# Mutating a minibinder against a Sulfuracidifex RNA pyrophosphohydrolase

The target is an RNA pyrophosphohydrolase from Sulfuracidifex, or possibly one domain of it.

Target sequence: MNDYRRTCLAIVRKKGEFLMFLKKKGLGEGYYNFPGGKVEKGEKPCECAVRELKEETCLNGEELEKVGEITYRLDDGEISQMSIYEIKKYNGELCESDEGRPLWVKEIPLDKMWEDDKVWIPMVMSGKKVKCEFLFSSDWKQYHGGECKEASF

Starting minibinder: GAERFLEALEESGQFSPETVERVRRLLARSPEARARAEEYLEVLRRASRKDPDLDVAKVFAPFFEEMGDVVEGQ

Co-folded model of the target and the binder:
């Protein structure tokens, strides 16, 4: 196995609203997330963000800015890294699929999110770029803390 | 709920059809087992975005330990 587990997220803003994706099936059913997913072999994280945005929302991302990089460290030594891109320019119209429904939200529902999300999301939404490190138990049940620092990319 | 938990077991590829069926029978007869399954499913849901190679068996291992009679006498 390779030593990296990599994911991407896409943040899209429109007139004070944020694009989220309500999953209709699978593990994330009933939850709102930003568009995103697994970085595939041979794919750059920015390419992942564009691909996942298209697959989940039908939008074509044209200009991207990296705004976050989050390292999740598990207490068994495993590491997962999430790269976060803001989509500065896009075209196309939203579509719904059997995987889920994209929608614009005015407020991100932080009260329904995990402890790490409550840290990095407000920072990014305020216009900061962040590098974060969060520690979890290997089964993801326990959050062991973490921090985000303002960064440049 | 119970059906979503069973789907997670099947989709992971880490559990035999016999194990999945034993869990199905347990969930059908035990409200406690259904509640515990939902708790672990919630953990899995939130973690799946963060870990693309999430180990479902590791997340669910305590369910099987706590509900150790899932196979009744095995």
């Amino acid at each position: 196995m390779n030593d990296y587990r990599r994911t991407c997220l896409a943040i899209v803003r429109k007139k004070g609203e944020f694009l989220m994706f309500l999953k209709k099936k699978g593990l994330g059913e009933g939850y709102y997330n930003f568009p995103g997913g697994k970085v595939e072999k041979g794919e750059k994280p920015c390419e992942c963000a564009v691909r996942e945005l298209k697959e989940e929302t039908c939008l074509n991302g044209e200009e991207l800015e990296k705004v976050g990089e989050i390292t999740y460290r598990l207490d068994d030594g495993e590491i997962s890294q999430m790269s976060i891109y803001e989509i500065k320019k896009y075209n196309g119209e939203l579509c719904e699929s059997d995987e889920g429904r994209p929608l614009w939200v005015k407020e991100i529902p932080l009260d329904k999110m995990w402890e790490d999300d409550k840290v990095w999301i407000p920072m990014v939404m305020s216009g900061k770029k962040v590098k974060c490190e969060f520690l979890f138990s290997s089964d993801w049940k326990q959050y062991h803390g973490g921090e985000c620092k303002e960064a440049s990319f | 709920g119970a059906e979503r938990f069973l789907e997670a077991l099947e989709e992971s590829g880490q559990f035999s059809p016999e194990t999945v069926e034993r869990v199905r029978r347990l969930l059908a007869r035990s409200p406690e087992a259904r509640a515990r399954a939902e708790e672990y499913l919630e953990v899995l849901r939130r973690a799946s975005r963060k870990d693309p190679d999430l180990d479902v068996a590791k997340v669910f291992a305590p369910f099987f330990e706590e509900m150790g009679d899932v196979v009744e006498g095995q």

All structures and outcomes here come from computational prediction, and none has been measured in an experiment.

## Helix 3 and the adjoining loop

The first step, E42->A/V43->E/D51->S, is expected to reduce affinity sharply. In the starting binder, E42 on helix 3 hydrogen-bonds to target Y31, and V43 rests against target W140 and K141. D51, in the following loop, forms a salt bridge with target R5 and a hydrogen bond to W140. The variant has no reliable docked structure, and the blame cannot be divided among the mutations. The starting design stays.

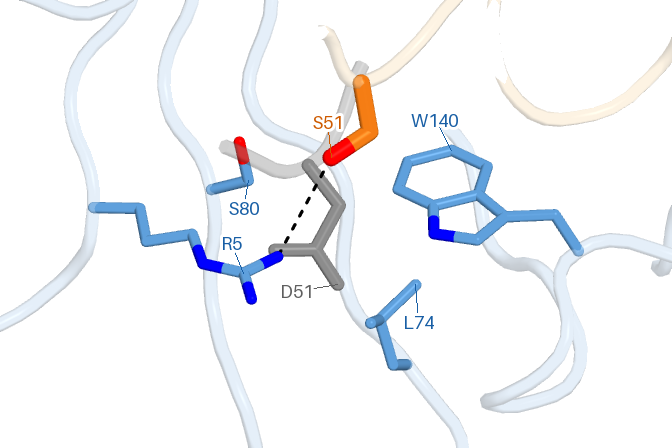
D51->S near target R5, L74, S80 and W140, with the old side chain in gray, the new one in orange and target residues in blue. Throughout, dashed lines are the polar contacts of just the one model drawn; the text counts only contacts that most of the models share.

R46->Q, on helix 3, comes out ahead in the prediction. Glutamine keeps the arginine's contact with target W114, and its neutral amide adds a hydrogen bond to the backbone of target K112, which may explain the gain. Elsewhere, binder K58 picks up a contact with target D139, while E42 loses its bond to Y31. This becomes the best design so far.

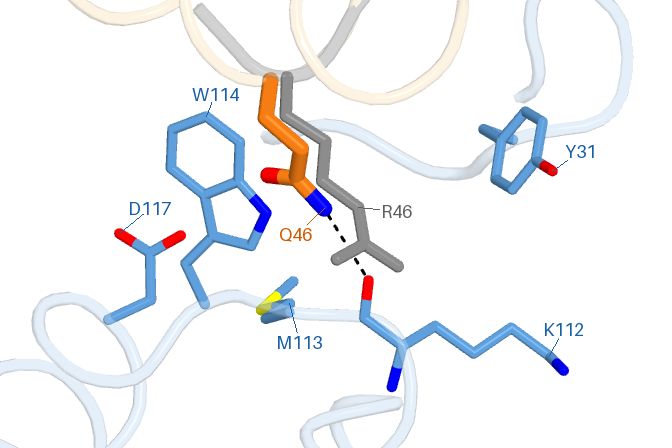
R46->Q with target Y31, K112, W114 and D117.

With Q46->V/K50->M, the predicted effect is strongly negative, and the binder's placement becomes uncertain. K50 on helix 3 lies against target Y72, W114 and W140, forms salt bridges with D116 and D117, and has a backbone hydrogen bond to S80. Methionine offers a similar greasy stem without the charge, while valine lacks the amide that reaches K112. Either loss could matter, and both mutations are dropped.

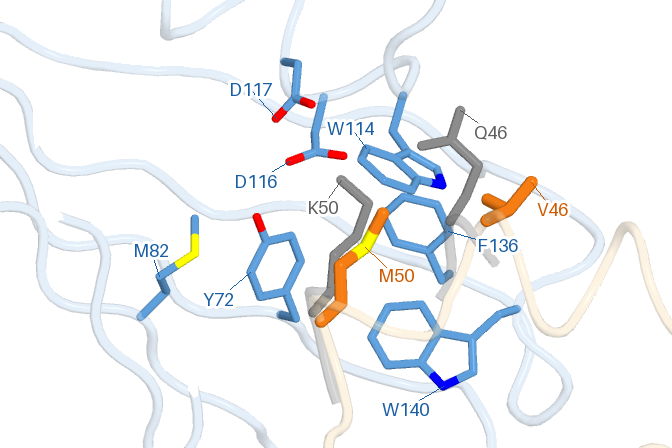
Q46->V/K50->M among target Y72, W114, D116, D117 and W140.

L44->Q is expected to be a much weaker binder than the best design so far. The leucine sits on helix 3 against L27, in a target loop, and with glutamine the model finds no convincing complex. A polar amide probably suits this hydrophobic contact poorly, so leucine stays.

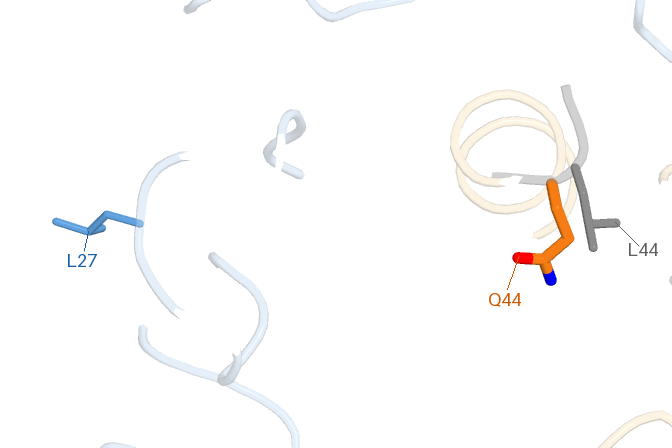
L44->Q beside target L27.

## Around target W140

A47->V comes out far behind in the prediction. The binder's alanine, also on helix 3, presses its methyl group against target W140. Valine is hydrophobic too, yet it leaves the binding mode unresolved. Its branched side chain may be too wide here, and it is also less comfortable in a helix.

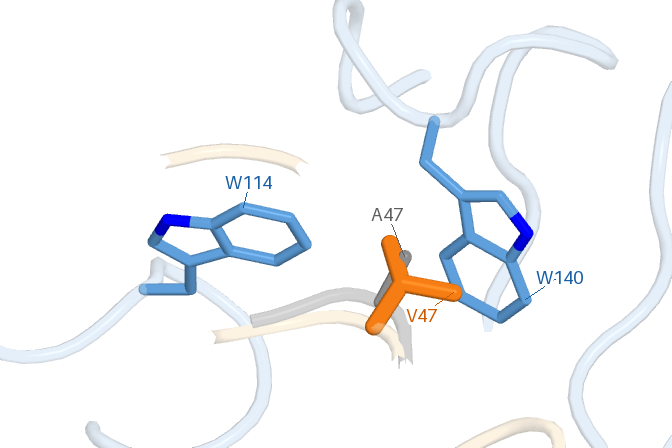
A47->V next to target W114 and W140.

The next step, A47->Y, is expected to reduce affinity greatly. An aromatic ring could in principle stack on target W140, but no dependable complex emerges. Taken with valine, this suggests that the alanine contact leaves little spare room.

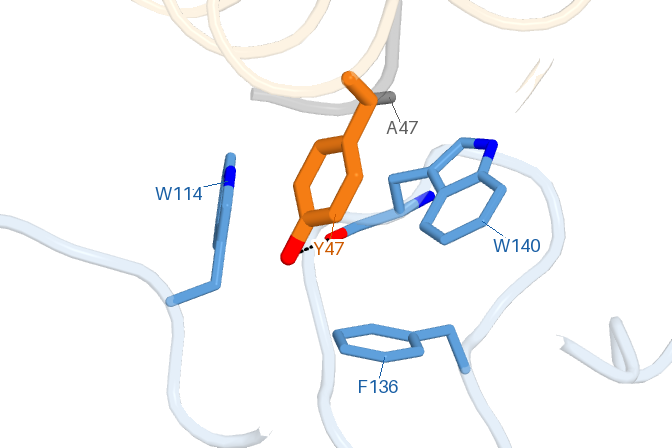
A47->Y with target W114, F136 and W140.

For A47->P/S48->D/P52->L, the predicted effect is large and negative, with no clear docking arrangement. Proline is liable to distort helix 3 where it meets target W140. Aspartate brings a charge to the spot where S48 grazes target L27, and leucine replaces a rigid loop residue that nestles against target R5, T7 and K38. Any of these could be responsible, and none is kept.

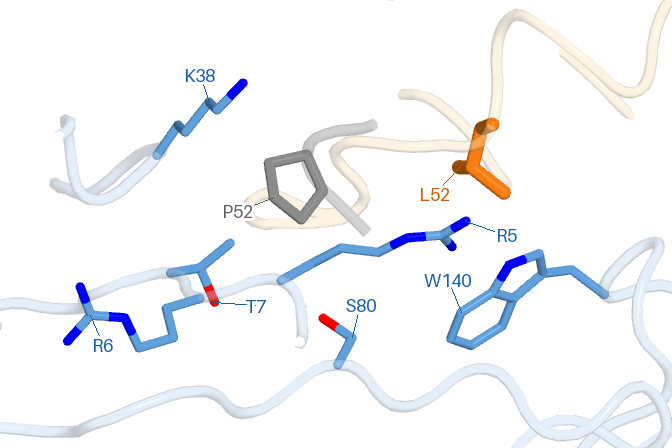
P52->L near target R5, T7 and K38, with the variant laid onto the earlier design's pose.

R49->K/L54->Y is expected to be a weaker binder. R49 on helix 3 hydrogen-bonds to target N33 and forms a salt bridge with D117, whereas lysine only brushes those residues, T7 and M82. In the binder loop, tyrosine trades a faint contact with target W140 for a faint one with L27. Q46 also loses its bond to the target backbone. The longer reach and branched tip of arginine may be what is missed, though the paired mutations leave this unproven. Both are set aside.

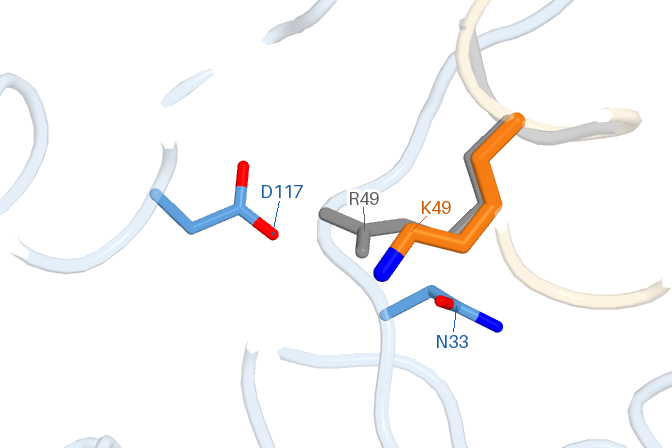
R49->K with target N33 and D117.

A47->R falls far behind the best design so far in the prediction. The model cannot settle on a complex once a long, charged side chain replaces the methyl against target W140. Flexibility apparently does not make up for the added bulk.

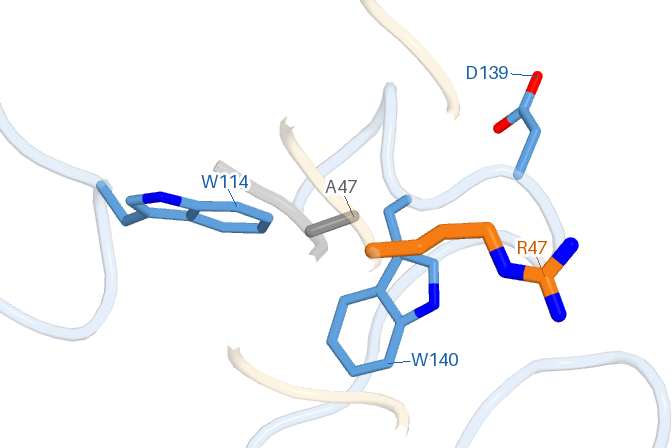
A47->R near target W114, D139 and W140.

## The binder loop, helix 4 and their neighbors

Q46->N/D53->Y is expected to reduce affinity substantially, and its bound position is uncertain. Asparagine keeps the amide but is shorter, so it may not reach the backbone of target K112. Tyrosine removes a loop aspartate that lies against target R5 and forms a salt bridge with K38. An acid is a natural partner for that basic patch, but its role is not isolated here. Neither mutation is retained.

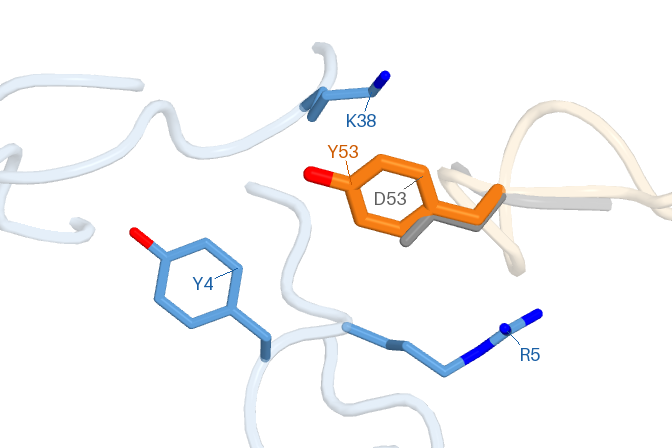
D53->Y with target Y4, R5 and K38.

On helix 4, K58->M has a negative predicted effect. Lysine forms a salt bridge with target D76 and lies along S138 and D139. Methionine loses the bridge and makes only glancing contact with the other two, while binder E7 ends up near the like-charged target E29. A positive charge seems to suit these acidic loops, so K58 remains.

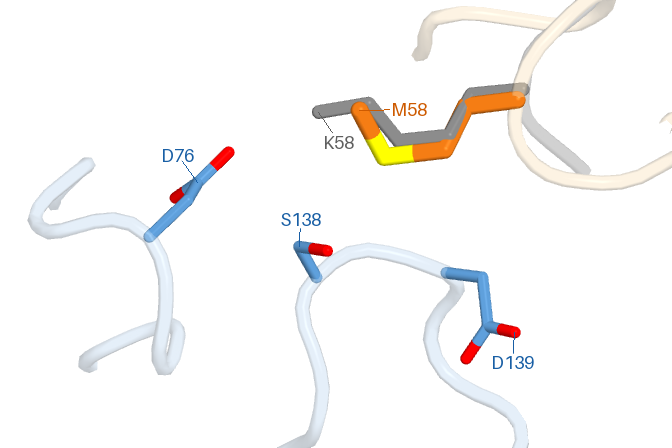
K58->M beside target D76, S138 and D139.

E42->I/D51->Y is expected to be a far weaker binder, and yields no trustworthy complex. E42 now has only light contact with target Y31 and W114, while D51 pairs with R5 and leans on W140. Losing that salt bridge and adding a bulky ring is a plausible cause. However, both steps that replace D51 also change position 42, so the two cannot be separated. The mutations are discarded.

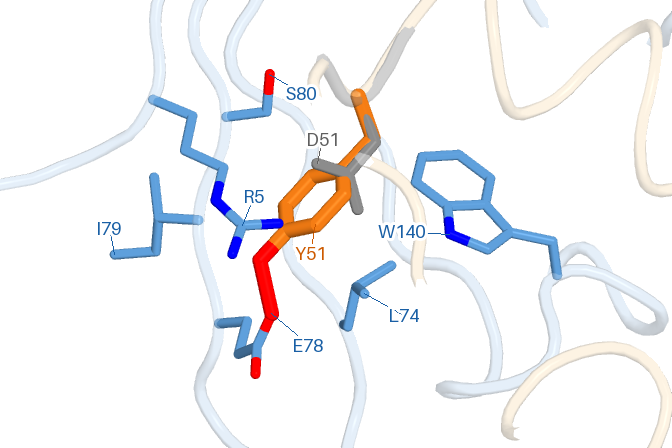
D51->Y among target R5, L74, S80 and W140.

## The aromatic and acidic surface facing helix 3

A47->W comes out well behind in the prediction, by a wide margin. The alanine's contact with target W140 gives way to an uncertain placement of the whole binder. Branched, charged and aromatic replacements have now all fared poorly, which points to size as the shared problem.

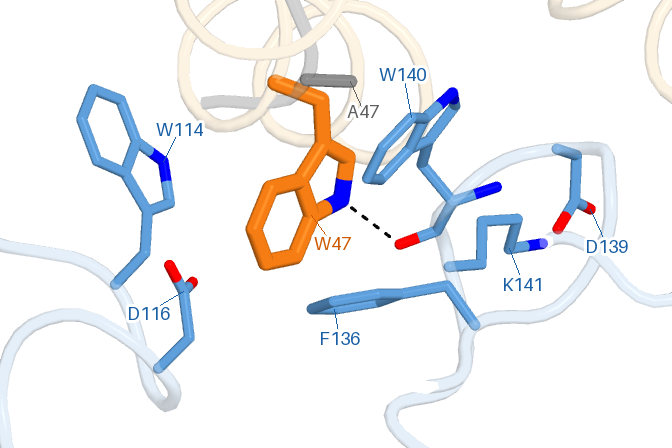
A47->W surrounded by target W114, F136, W140 and K141.

R45->W/V59->R is expected to reduce affinity. Tryptophan on helix 3 keeps the arginine's contacts with target L27, G28 and Y31 and extends to K23 and N33. On helix 4, where V59 only skims target D139, arginine hydrogen-bonds to the backbone of S138. Binder R4 and E42 gain hydrogen bonds as well.

Against this, binder K58 loses its packing on S138 and D139, and E7 approaches the like charge of target E29. The contacts do not clearly explain the net loss, a reminder that added contacts need not improve a design. The best design so far still carries only R46->Q.

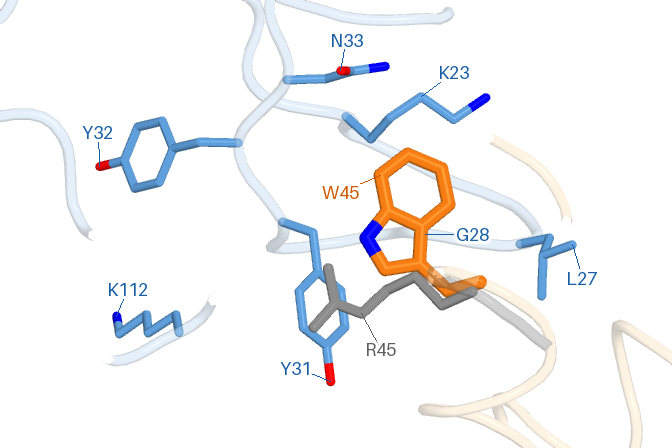
R45->W with target K23, L27, G28, Y31 and N33.

The predicted effect of K50->E is strongly negative. The lysine's salt bridges with target D116 and D117 cannot form with glutamate, which would instead face them with a like charge. Repulsion is the likely reason that no credible complex appears.

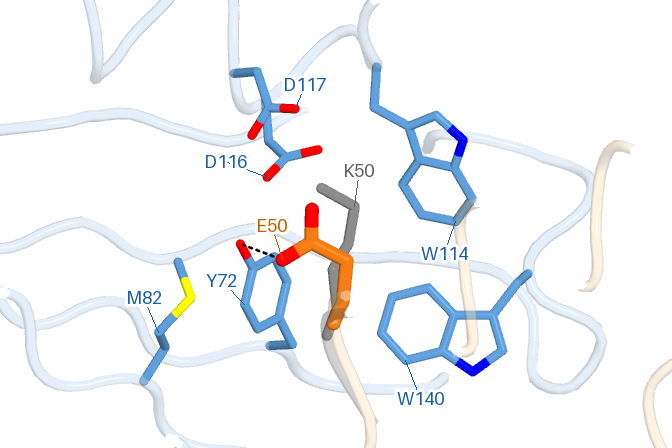
K50->E with target Y72, W114, D116, D117 and W140.

R45->V/K50->R/L54->A is expected to enhance affinity. Valine still covers target L27, G28 and Y31. Arginine preserves the lysine's aromatic contacts, its backbone bond to S80 and its salt bridges with D116 and D117. Alanine, like the leucine before it, just grazes target W140.

Elsewhere, binder D51 gains contact with S80, but Q46 loses its bond to K112, V43 and K58 shed some packing, and R36 nears the like-charged target K141. Arginine's flat, charged tip may suit a site that is both aromatic and acidic, but the contacts do not account for the gain or credit any one mutation. All three are carried forward.

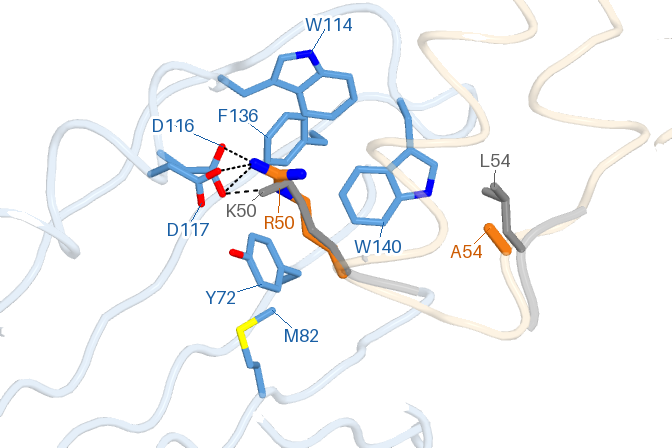
K50->R/L54->A with target Y72, W114, D116, D117 and W140.

## The flanks and center of the interface

E42->D/P62->S comes out ahead of the best design so far in the prediction. Where glutamate only brushes target Y31, the shorter aspartate hydrogen-bonds to both Y31 and W114. On helix 4, serine keeps the proline's contact with target D139 and adds a hydrogen bond to it. Binder K58 settles against S138 and D139, and R36 is no longer close to target K141, although Y40 loses a hydrogen bond to that lysine. Better-placed polar groups at either site could explain the result, and both mutations are kept.

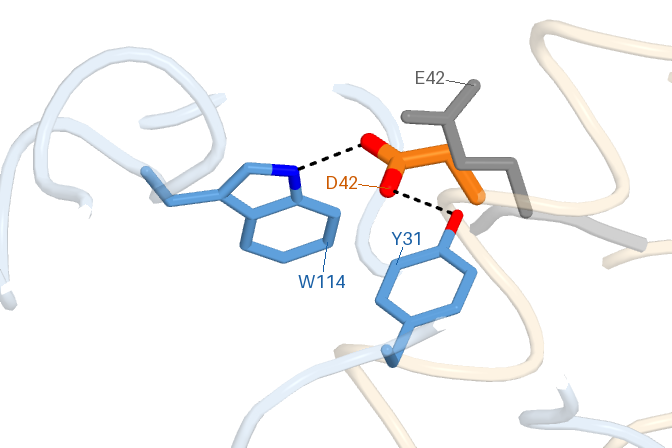
E42->D with target Y31 and W114.

R4->E/V43->E/V45->R is expected to be a much weaker binder, with no well-defined complex. R4 on helix 1 forms a salt bridge with target E29, so glutamate would turn attraction into repulsion. V43->E puts a charge where valine fits against target W114 and W140. V45->R restores a residue that earlier designs accommodate beside L27, G28 and Y31, which makes the two glutamates the likelier suspects. None of the three is adopted.

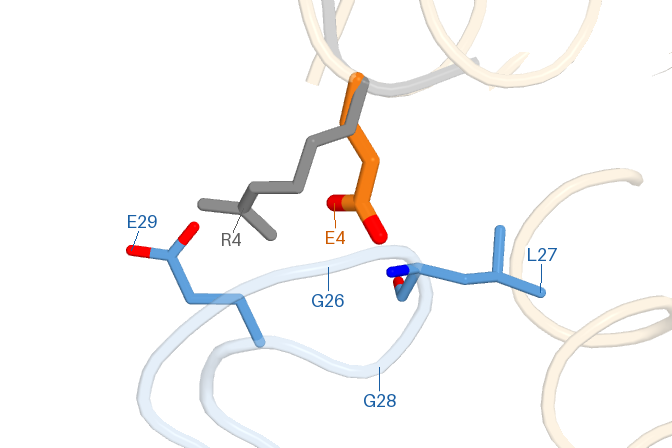
R4->E near target G26, L27, G28 and E29, with the variant laid onto the earlier design's pose.

R50->A is expected to reduce affinity markedly. The binder still docks, and alanine retains the backbone bond to target S80 and contact with Y72 and W140. It loses W114 and the salt bridges with D116 and D117. Binder Q46 gains a hydrogen bond to D116, but other packing shifts, with D51 leaving W140 and P52 leaving R5. Together with the methionine and glutamate variants, this suggests that position 50 needs a long, positive side chain, so arginine stays.

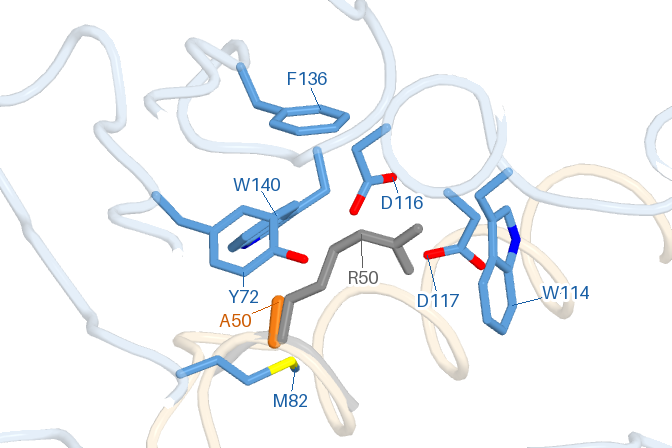
R50->A among target Y72, W114, D116, D117 and W140.

## What this target wants from a binder

The best design overall carries E42->D/R45->V/R46->Q/K50->R/L54->A/P62->S. It has a confidently modelled interface and is expected to be a far stronger binder than the starting design.

Final minibinder: GAERFLEALEESGQFSPETVERVRRLLARSPEARARAEEYLDVLVQASRRDPDADVAKVFASFFEEMGDVVEGQ

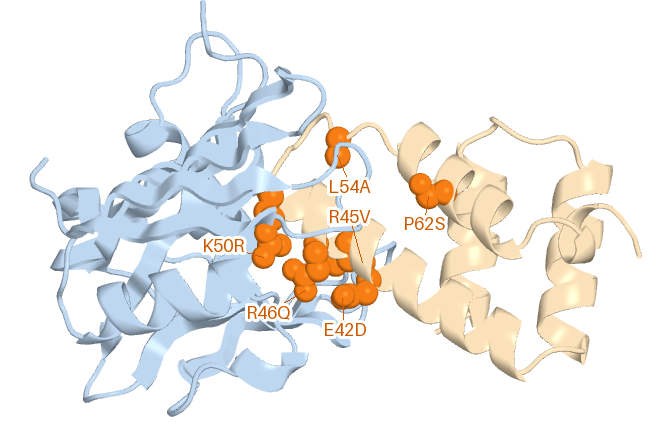
The whole final complex, with the target in pale blue, the binder in pale orange and side chains that differ from the start as orange spheres.

The predictions favor an interface centered on helix 3. Binder position 50 wants arginine or lysine, reaching past target Y72, W114 and W140 to D116 and D117. Position 47 wants a side chain as small as alanine against W140, and position 44 a hydrophobic one such as leucine against L27. Glutamine is preferred to arginine at 46, although its hydrogen bond to K112 does not persist. On helix 4, lysine at 58 supplies a partner for target D76.

Other preferences rest on combined mutations and are less certain. The favored design has valines at 43 and 45 against the target's aromatic and hydrophobic surface, and short hydrogen-bonding residues at 42 and 62. Its R49 meets target N33 and D117, and its R4 pairs with E29. In the binder loop, D51 and D53 face target R5 and K38, with P52 between them.

The predictions argue most clearly against added bulk at 47, a polar replacement at 44, and loss of the positive charge at 50 or 58. More tentatively, they discourage acids at 4 and 43 and aromatic rings in place of the loop aspartates.